# Fitting a minibinder to a Pseudomonadota serine protease

How can one small protein complement a surface that is oily in some places and charged in others? This site, on a serine protease from Pseudomonadota, mixes helical leucines and aromatic rings with loops bearing acidic, basic and nonpolar side chains.

Target sequence, possibly a single domain: MALDARPYPAAADWAAVVGQVMPSVVMVAVIERAKGDGSRNRAWLVPGVQTNLATELLTRYRAWQHEWAKADQEREWVTLGAGFLVGDGRTALTAAHVLAGIEGVRVKLASGEWRSARVARIDQVRDVAALLIDGEPGQPVRVAPALPRQGQAVAAIGSPKGLDFSMSAGIVSRHGQVGGLIGAAGMLQIDAPIAGGNSGGVVVNGRGEAVGLVSHSAGPFTQAVPIGRALAVAAQLEPVVP

Starting minibinder, 63 residues: MIVLLAGQSFDLDNKRQYIRAIHFYGELVAQFVKEGITDFSEEDIKEMELFRKVMEEFPEKYR

Here is the predicted structure of the unmutated complex.
């Protein structure tokens, strides 16, 4: 992916950037699965089919899902992450792990309005999910045309507690090669700390353009999915034919 | 106890986080199978073996 060759701004006006971007940021709330979809998952519990580690683990996981559903009765809305609007303003991107083990999802717009949403796509390998938001379109982010360069100023914007949007600024520390296939190789590493770890939030450059999707943070660093990769997941949505 | 699975941290002393960890990594494994991914590094295999242990220990901790 090409690096951004445009002139680098001397300094970012992050207050102006927040004002531009905040209308596009959402809070993602979920209702955790109180009981599993065990009847449909049982089709995957086939003894003796497995010949490798991944298929063996999948069989065990499906068995666990079936058994776990009988044990967990808790059902309440929980705010677990952030997201941001893209494209036509009816699609939100978030981190796939925010949606782990859920049976329902809704988003809260920057206006404070709650919207029903549904999961259109989940890509666990890239840690990206796309949600379709009901109602009037919101304001999508502007998208950077290329990857930010190492050392370029960026900021992460998330919403760990509803209307309490937070921003932390930093720089692109490196273009990450994070482990093998597991752990999402090709992440952007930024040194903008996300206190509270606001998965699914947007990373923006000093122009207010989205450059990434927050996946996770540990210590001083945040790992973000490059925006082009995140949008590729959303582009796999099937159009609705009337 | 904090574990890392595919770069994500989960506190296994929190039942909700434990359950989320299993769902998160389980759906990742499901995607590996769906996409026919079989070329795992040693690090990937170690992490997948950790996931097996995480699943197997859940009932003893929370049942």
């Amino acid at each position: 992916m090409a690096l951004d060759a445009r002139p680098y701004p001397a300094a970012a006006d992050w207050a102006a950037v927040v004002g531009q971007v905040m209308p596009s940021v959402v809070m993602v709330a979920v209702i955790e699965r109180a009981k599993g979809d065990g009847s449909r998952n049982r089709a995957w519990l086939v003894p003796g089919v497995q010949t490798n580690l991944a298929t063996e683990l999948l069989t065990r996981y499906r068995a666990w899902q079936h058994e776990w559903a009988k044990a967990d009765q808790e059902r309440e809305w929980v705010t677990l992450g952030a997201g941001f609007l893209v494209g036509d303003g009816r699609t939100a991107l978030t981190a796939a792990h925010v949606l782990a083990g859920i049976e329902g999802v809704r988003v809260k717009l920057a206006s404070g309005e709650w919207r029903s949403a549904r999961v259109a796509r989940i890509d666990q390998v890239r840690d990206v999910a796309a949600l379709l938001i009901d109602g009037e379109p919101g304001q999508p982010v502007r998208v950077a045309p290329a990857l930010p360069r190492q050392g370029q100023a960026v900021a992460a914007i998330g919403s760990p507690k509803g209307l309490d949007f937070s921003m932390s600024a930093g720089i692109v520390s490196r273009h990450g090669q994070v482990g093998g296939l597991i752990g999402a190789a090709g992440m952007l590493q930024i040194d903008a700390p996300i206190a509270g770890g606001n998965s699914g939030g947007v990373v923006v450059n000093g122009r207010g353009e989205a450059v990434g999707l927050v996946s996770h943070s540990a210590g001083p660093f945040t790992q973000a999915v490059p925006i082009g990769r995140a949008l590729a997941v959303a582009a796999q949505l099937e159009p609705v034919v009337p | 106890m904090i574990v890392l699975l595919a770069g994500q941290s989960f506190d296994l002393d929190n039942k909700r986080q434990y359950i989320r960890a299993i769902h998160f990594y389980g759906e990742l494994v499901a995607q590996f199978v769906k996409e026919g991914i079989t070329d795992f590094s040693e690090e990937d295999i170690k992490e997948m073996e950790l996931f097996r242990k995480v699943m197997e220990e859940f009932p003893e901790k929370y049942r």

All structures and outcomes here are computed from models of the interface, not measured. Each mutant is made from and compared with the parent, the best design so far. Residues belong to the binder unless attributed to the target.

## Mutant 1

True or false: Ile19 to Arg with Leu28 to Lys strengthens predicted binding.

Prediction: False; binding gets weaker. In the parent's first helix, Ile19 rests against target Trp64 and Trp68, and Leu28 against target Gln124 and Val125. The mutant cannot be placed reliably. Burying charge at either spot is probably costly, and the parent stays.

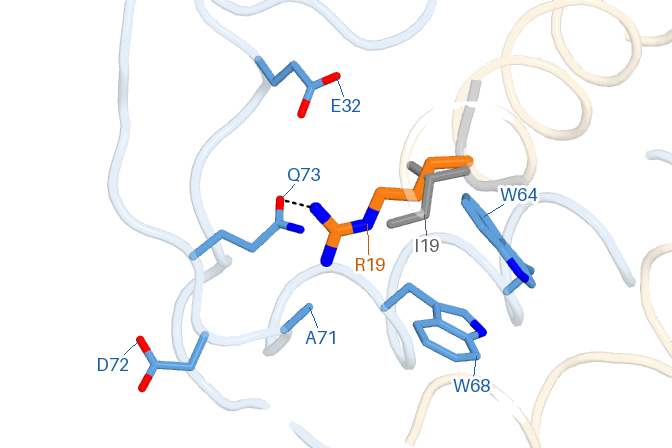
Ile19 to Arg, with the old side chain gray, the new one orange, and target residues including Trp64 and Trp68 blue. These views use one predicted model apiece and draw its polar contacts as dashes; only those that persist from model to model count as bonds in the text.

## Mutant 2

How do Ile19 to Phe and Phe51 to Leu alter recognition of the target?

Prediction: Recognition is essentially unchanged. Phe19 keeps both tryptophan contacts and adds target Lys35, while Leu51, in the second helix, only grazes target Leu57, against which Phe51 packs. Phe58 also leaves the target tryptophans. Gains and losses may cancel, and neither mutation is kept.

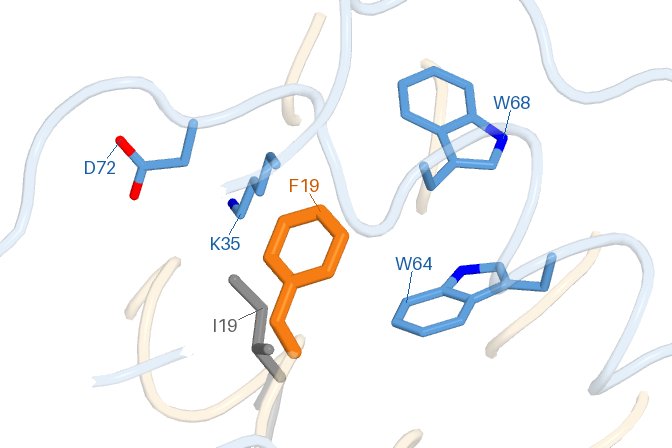
Ile19 to Phe beside target Lys35, Trp64 and Trp68.

## Mutant 3

Claim: a mutant with Val29 to Ile and Phe32 to Leu is predicted to bind about as well as the parent. True or false?

Prediction: False; it binds better. Both first-helix positions keep their target partners: Ala54, Leu57 and Leu58 for position 29, and Val125 and Leu181 for position 32. Nearby, Phe24 gains target Ile182 and Leu28 gains target Leu181, suggesting a closer nonpolar fit. Both mutations carry forward.

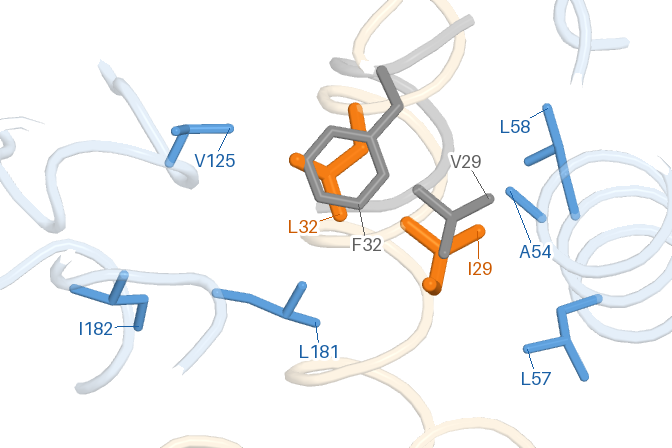
Val29 to Ile and Phe32 to Leu among target Leu57, Leu58, Val125 and Leu181.

## Mutant 4

For modelled binding, is Tyr25 to Met with Gly26 to Tyr an upgrade or a downgrade?

Prediction: An upgrade. Gly26, in the first helix, hardly reaches target Tyr61, whereas Tyr26 lies against target Leu58 and Tyr61. Met25 gives up most of Tyr25's contact with target Leu181. The new ring plausibly fills empty space, though neither mutation is tested alone. This mutant becomes the parent.

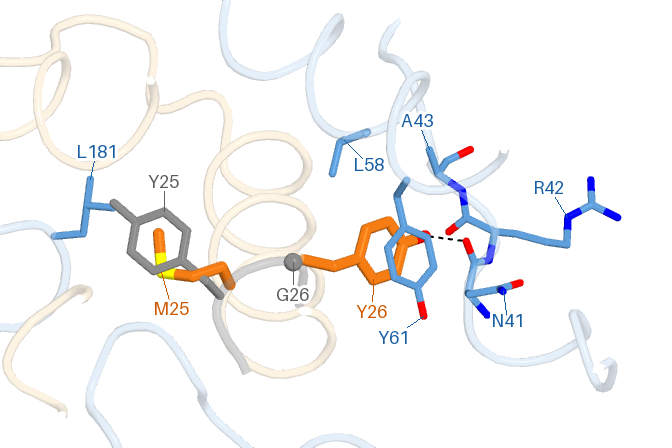
Gly26 to Tyr and Tyr25 to Met with target Leu58, Tyr61 and Leu181.

## Mutant 5

What effect do His23 to Val and Tyr26 to Met have on recognition?

Prediction: Recognition suffers. His23, in the first helix, hydrogen-bonds to target Tyr61 and nestles among target Tyr61, Trp64, Trp68 and Gly101. Valine retains only the glycine contact. Met26 preserves Tyr26's partners and adds target Leu57, so position 23 is the likelier cause. The parent stays.

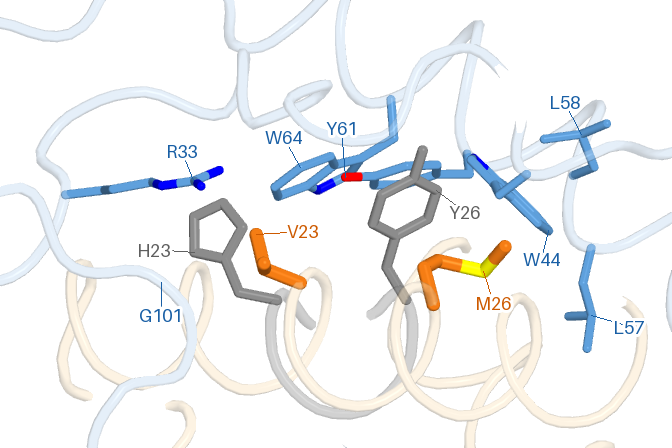
His23 to Val and Tyr26 to Met near target Leu58, Tyr61, Trp64 and Gly101.

## Mutant 6

Does Gln8 to His with His23 to Arg weaken the computed interaction?

Prediction: Yes, greatly. His8, on a strand, keeps Gln8's hydrogen bond to target His97 but loses the one to the backbone of target Ser215. Arg23 finds backbone hydrogen bonds, yet abandons target Tyr61 and Trp64 and approaches target Arg33, which probably repels it. Both mutations are dropped.

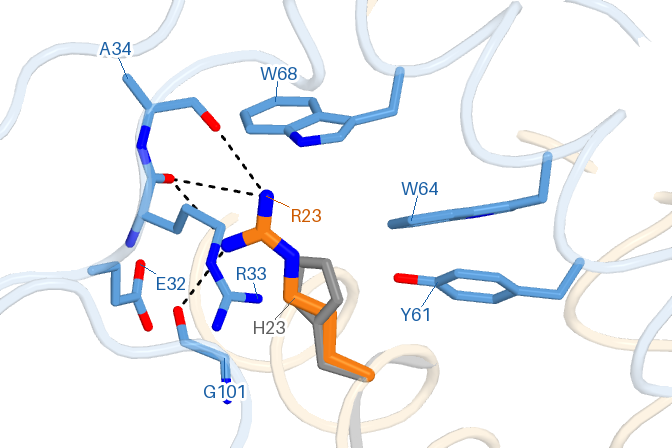
His23 to Arg amid target Arg33, Tyr61, Trp68 and Gly101.

## Mutant 7

True or false: Gln31 to Asn with Glu47 to Asp strengthens predicted binding.

Prediction: False; binding gets much weaker. From the first helix, Gln31 hydrogen-bonds to target Asp123 and the backbone of target Gln124. Asparagine, one carbon shorter, makes neither bond. Position 47, in the second helix, only brushes the target with either side chain, so lost reach at 31 seems the better explanation. The parent stands.

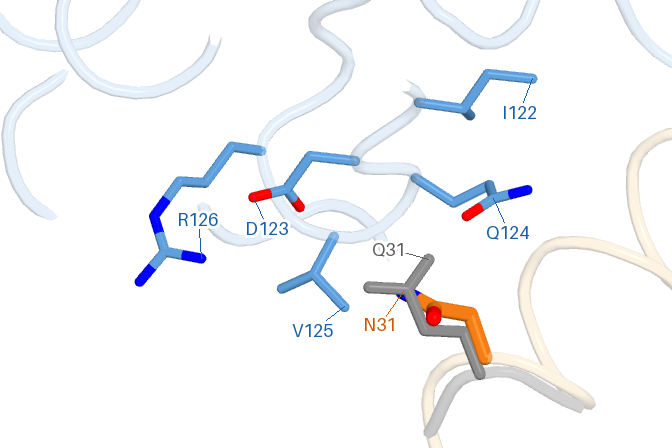
Gln31 to Asn beside target Asp123, Gln124 and Val125.

## Mutant 8

How do Arg20 to Met and Glu56 to Asp alter recognition?

Prediction: Recognition stays about the same. Met20, in the first helix, loses arginine's hydrogen bond to the backbone of target His97 but still covers target Leu80. Asp56, in the second helix, preserves the salt bridge to target Arg60. The retained contacts apparently suffice, but neither mutation is adopted.

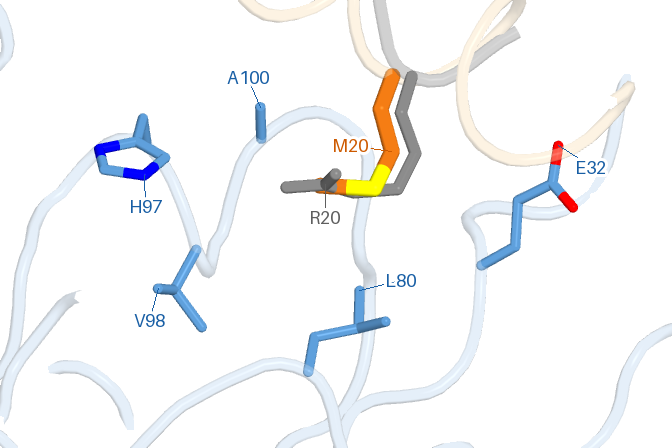
Arg20 to Met near target Leu80 and His97.

## Mutant 9

Claim: Ala6 to Thr with Arg63 to Glu leaves predicted binding about equal to the parent's. True or false?

Prediction: False; the mutant binds far worse. Reversing the charge of the last residue trades a salt bridge with target Glu67 for contact with target Trp68. In a loop, Thr6 keeps alanine's contact with target Ile182 and adds target Leu181. The lost charge pair or crowding at position 6 could be responsible. The parent stays.

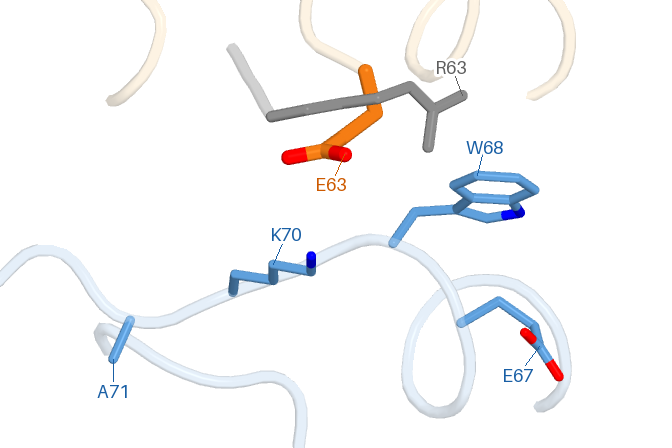
Arg63 to Glu with target Glu67, Trp68 and Lys70.

## Mutant 10

For modelled binding, is His23 to Tyr with Gln31 to Tyr an upgrade or a downgrade?

Prediction: A large downgrade. The parent's hydrogen bonds from His23 to target Tyr61 and from Gln31 to target Asp123 may depend on a fit that bulky tyrosines cannot match. No dependable arrangement of the complex emerges to confirm this, and the mutant is set aside.

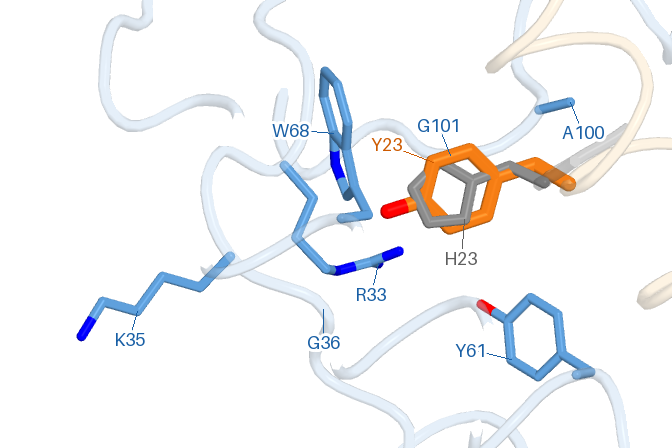
His23 to Tyr near target Arg33, Tyr61 and Trp68.

## Mutant 11

What happens to recognition with Phe24 to Ser and Thr38 to Leu?

Prediction: It suffers badly. Phe24, in the first helix, presses against target His97 and Ile182, while the loop residue Thr38 scarcely meets target Asn52. The mutant's placement is uncertain, but exchanging a large ring for a small polar group probably leaves a gap. Neither mutation is kept.

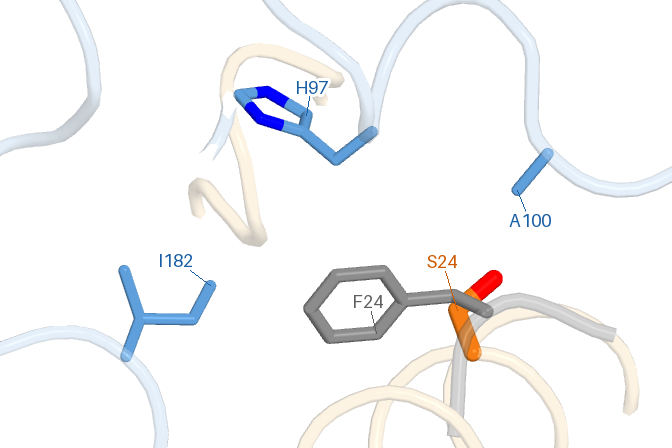
Phe24 to Ser, overlaid on the parent's pose, with target His97, Ala100 and Ile182.

## Mutant 12

Does Gln8 to Gly with Tyr26 to Gly weaken the computed interaction?

Prediction: Yes, sharply. Gly8 loses the hydrogen bonds to target His97 and Ser215, and Gly26 gives up nearly all packing against target Leu58 and Tyr61. Glycine may also loosen the strand and helix. The two effects cannot be separated, and the parent remains.

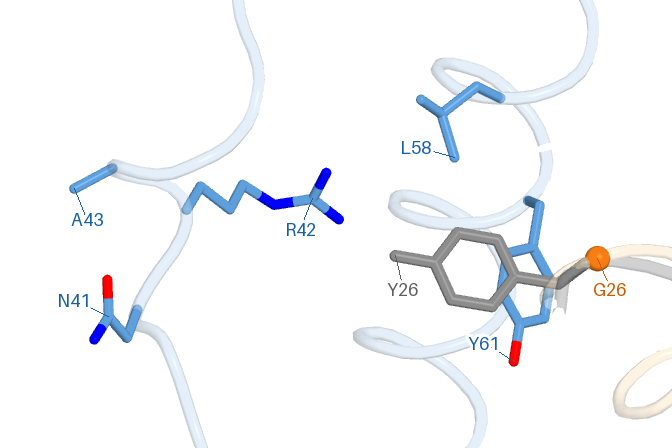
Tyr26 to Gly beside target Leu58 and Tyr61.

## Mutant 13

True or false: Phe40 to His with Glu49 to Lys strengthens predicted binding.

Prediction: True, binding improves. The loop residue Phe40 lies against target Ala54 and Leu181, whereas His40 only skims the latter. In the second helix, Lys49 touches target Leu53 less than Glu49 does. These reduced contacts do not explain the gain. Both mutations carry forward.

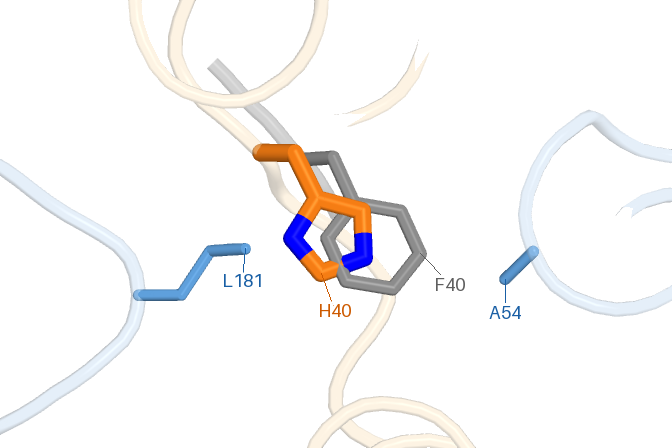
Phe40 to His near target Ala54 and Leu181.

## Mutant 14

How do His23 to Lys and Val33 to Ile alter recognition?

Prediction: Recognition worsens greatly. Lys23 retains target Gly101 but loses the target's aromatic rings and the hydrogen bond to its Tyr61. Further along the helix, Ile33 keeps target Leu58 and exchanges target Val46 for Gln50 and Ala54. A flexible charged chain seems a poor substitute for histidine's ring, though Ile33 may contribute. The parent stays.

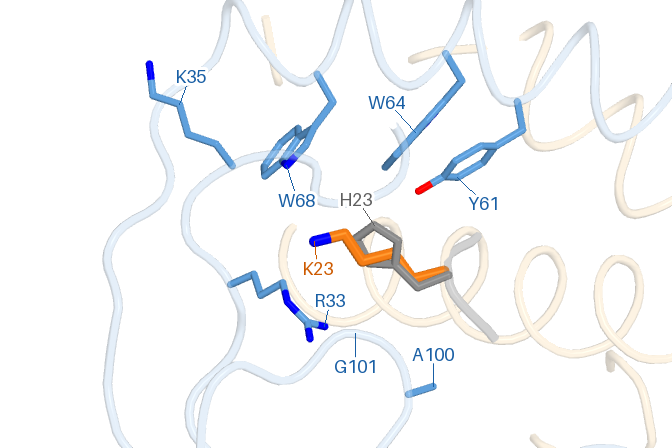
His23 to Lys among target Tyr61, Trp64, Trp68 and Gly101.

## Mutant 15

Claim: a mutant with Glu47 to Ile and Phe58 to Leu roughly matches the parent in predicted binding. True or false?

Prediction: False; it binds far worse. Phe58, in the closing loop, spreads across target Trp64, Glu67, Trp68 and Ala71, while Glu47 lightly touches target Gly180 and Leu181. Leucine may cover the tryptophans poorly, but the modelled complex is too uncertain to tell. Both mutations are dropped.

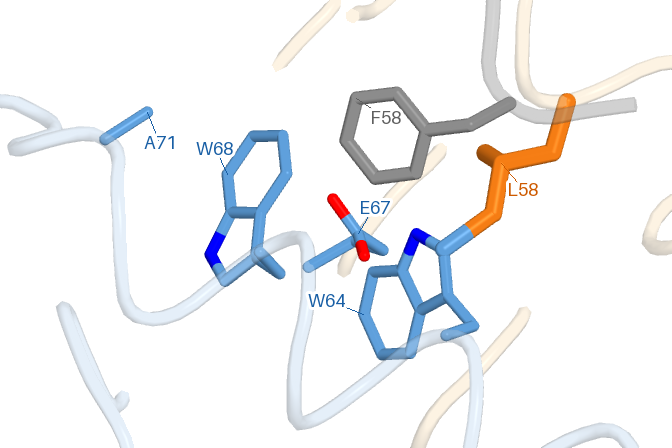
Phe58 to Leu with target Trp64, Glu67, Trp68 and Ala71.

## What this target wants from a binder

Mutant 13 is the best design overall, predicted to bind far better than the start, with a confidently modelled interface. It carries Tyr25 to Met, Gly26 to Tyr, Val29 to Ile, Phe32 to Leu, Phe40 to His and Glu49 to Lys.

Final sequence: MIVLLAGQSFDLDNKRQYIRAIHFMYELIAQLVKEGITDHSEEDIKEMKLFRKVMEEFPEKYR

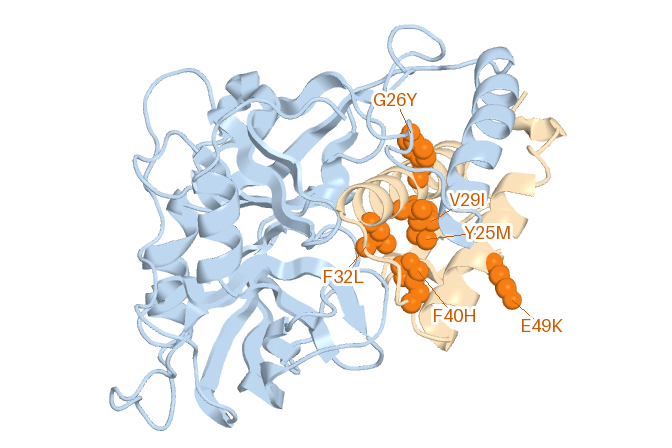
The final complex, with the target pale blue, the binder pale orange, and side chains that differ from the start as orange spheres.

Because the mutations come in pairs, preferences at single positions are inferences. The predictions favor a first helix with nonpolar side chains at 19, 28, 29 and 32, facing the target's tryptophans, leucines and Val125, and large ones such as Phe24 and Tyr26. They also favor polar groups of suitable shape and reach: His23 at target Tyr61, Gln31 at target Asp123, and Gln8 at target His97. In the tail, they favor an aromatic ring at 58 and a positive charge at 63.

Positions 20 and 56 appear tolerant when packing and charge pairing, respectively, survive. The predictions argue against charging the nonpolar face, replacing His23, shortening or enlarging Gln31, and trimming the rings at 24, 26 and 58.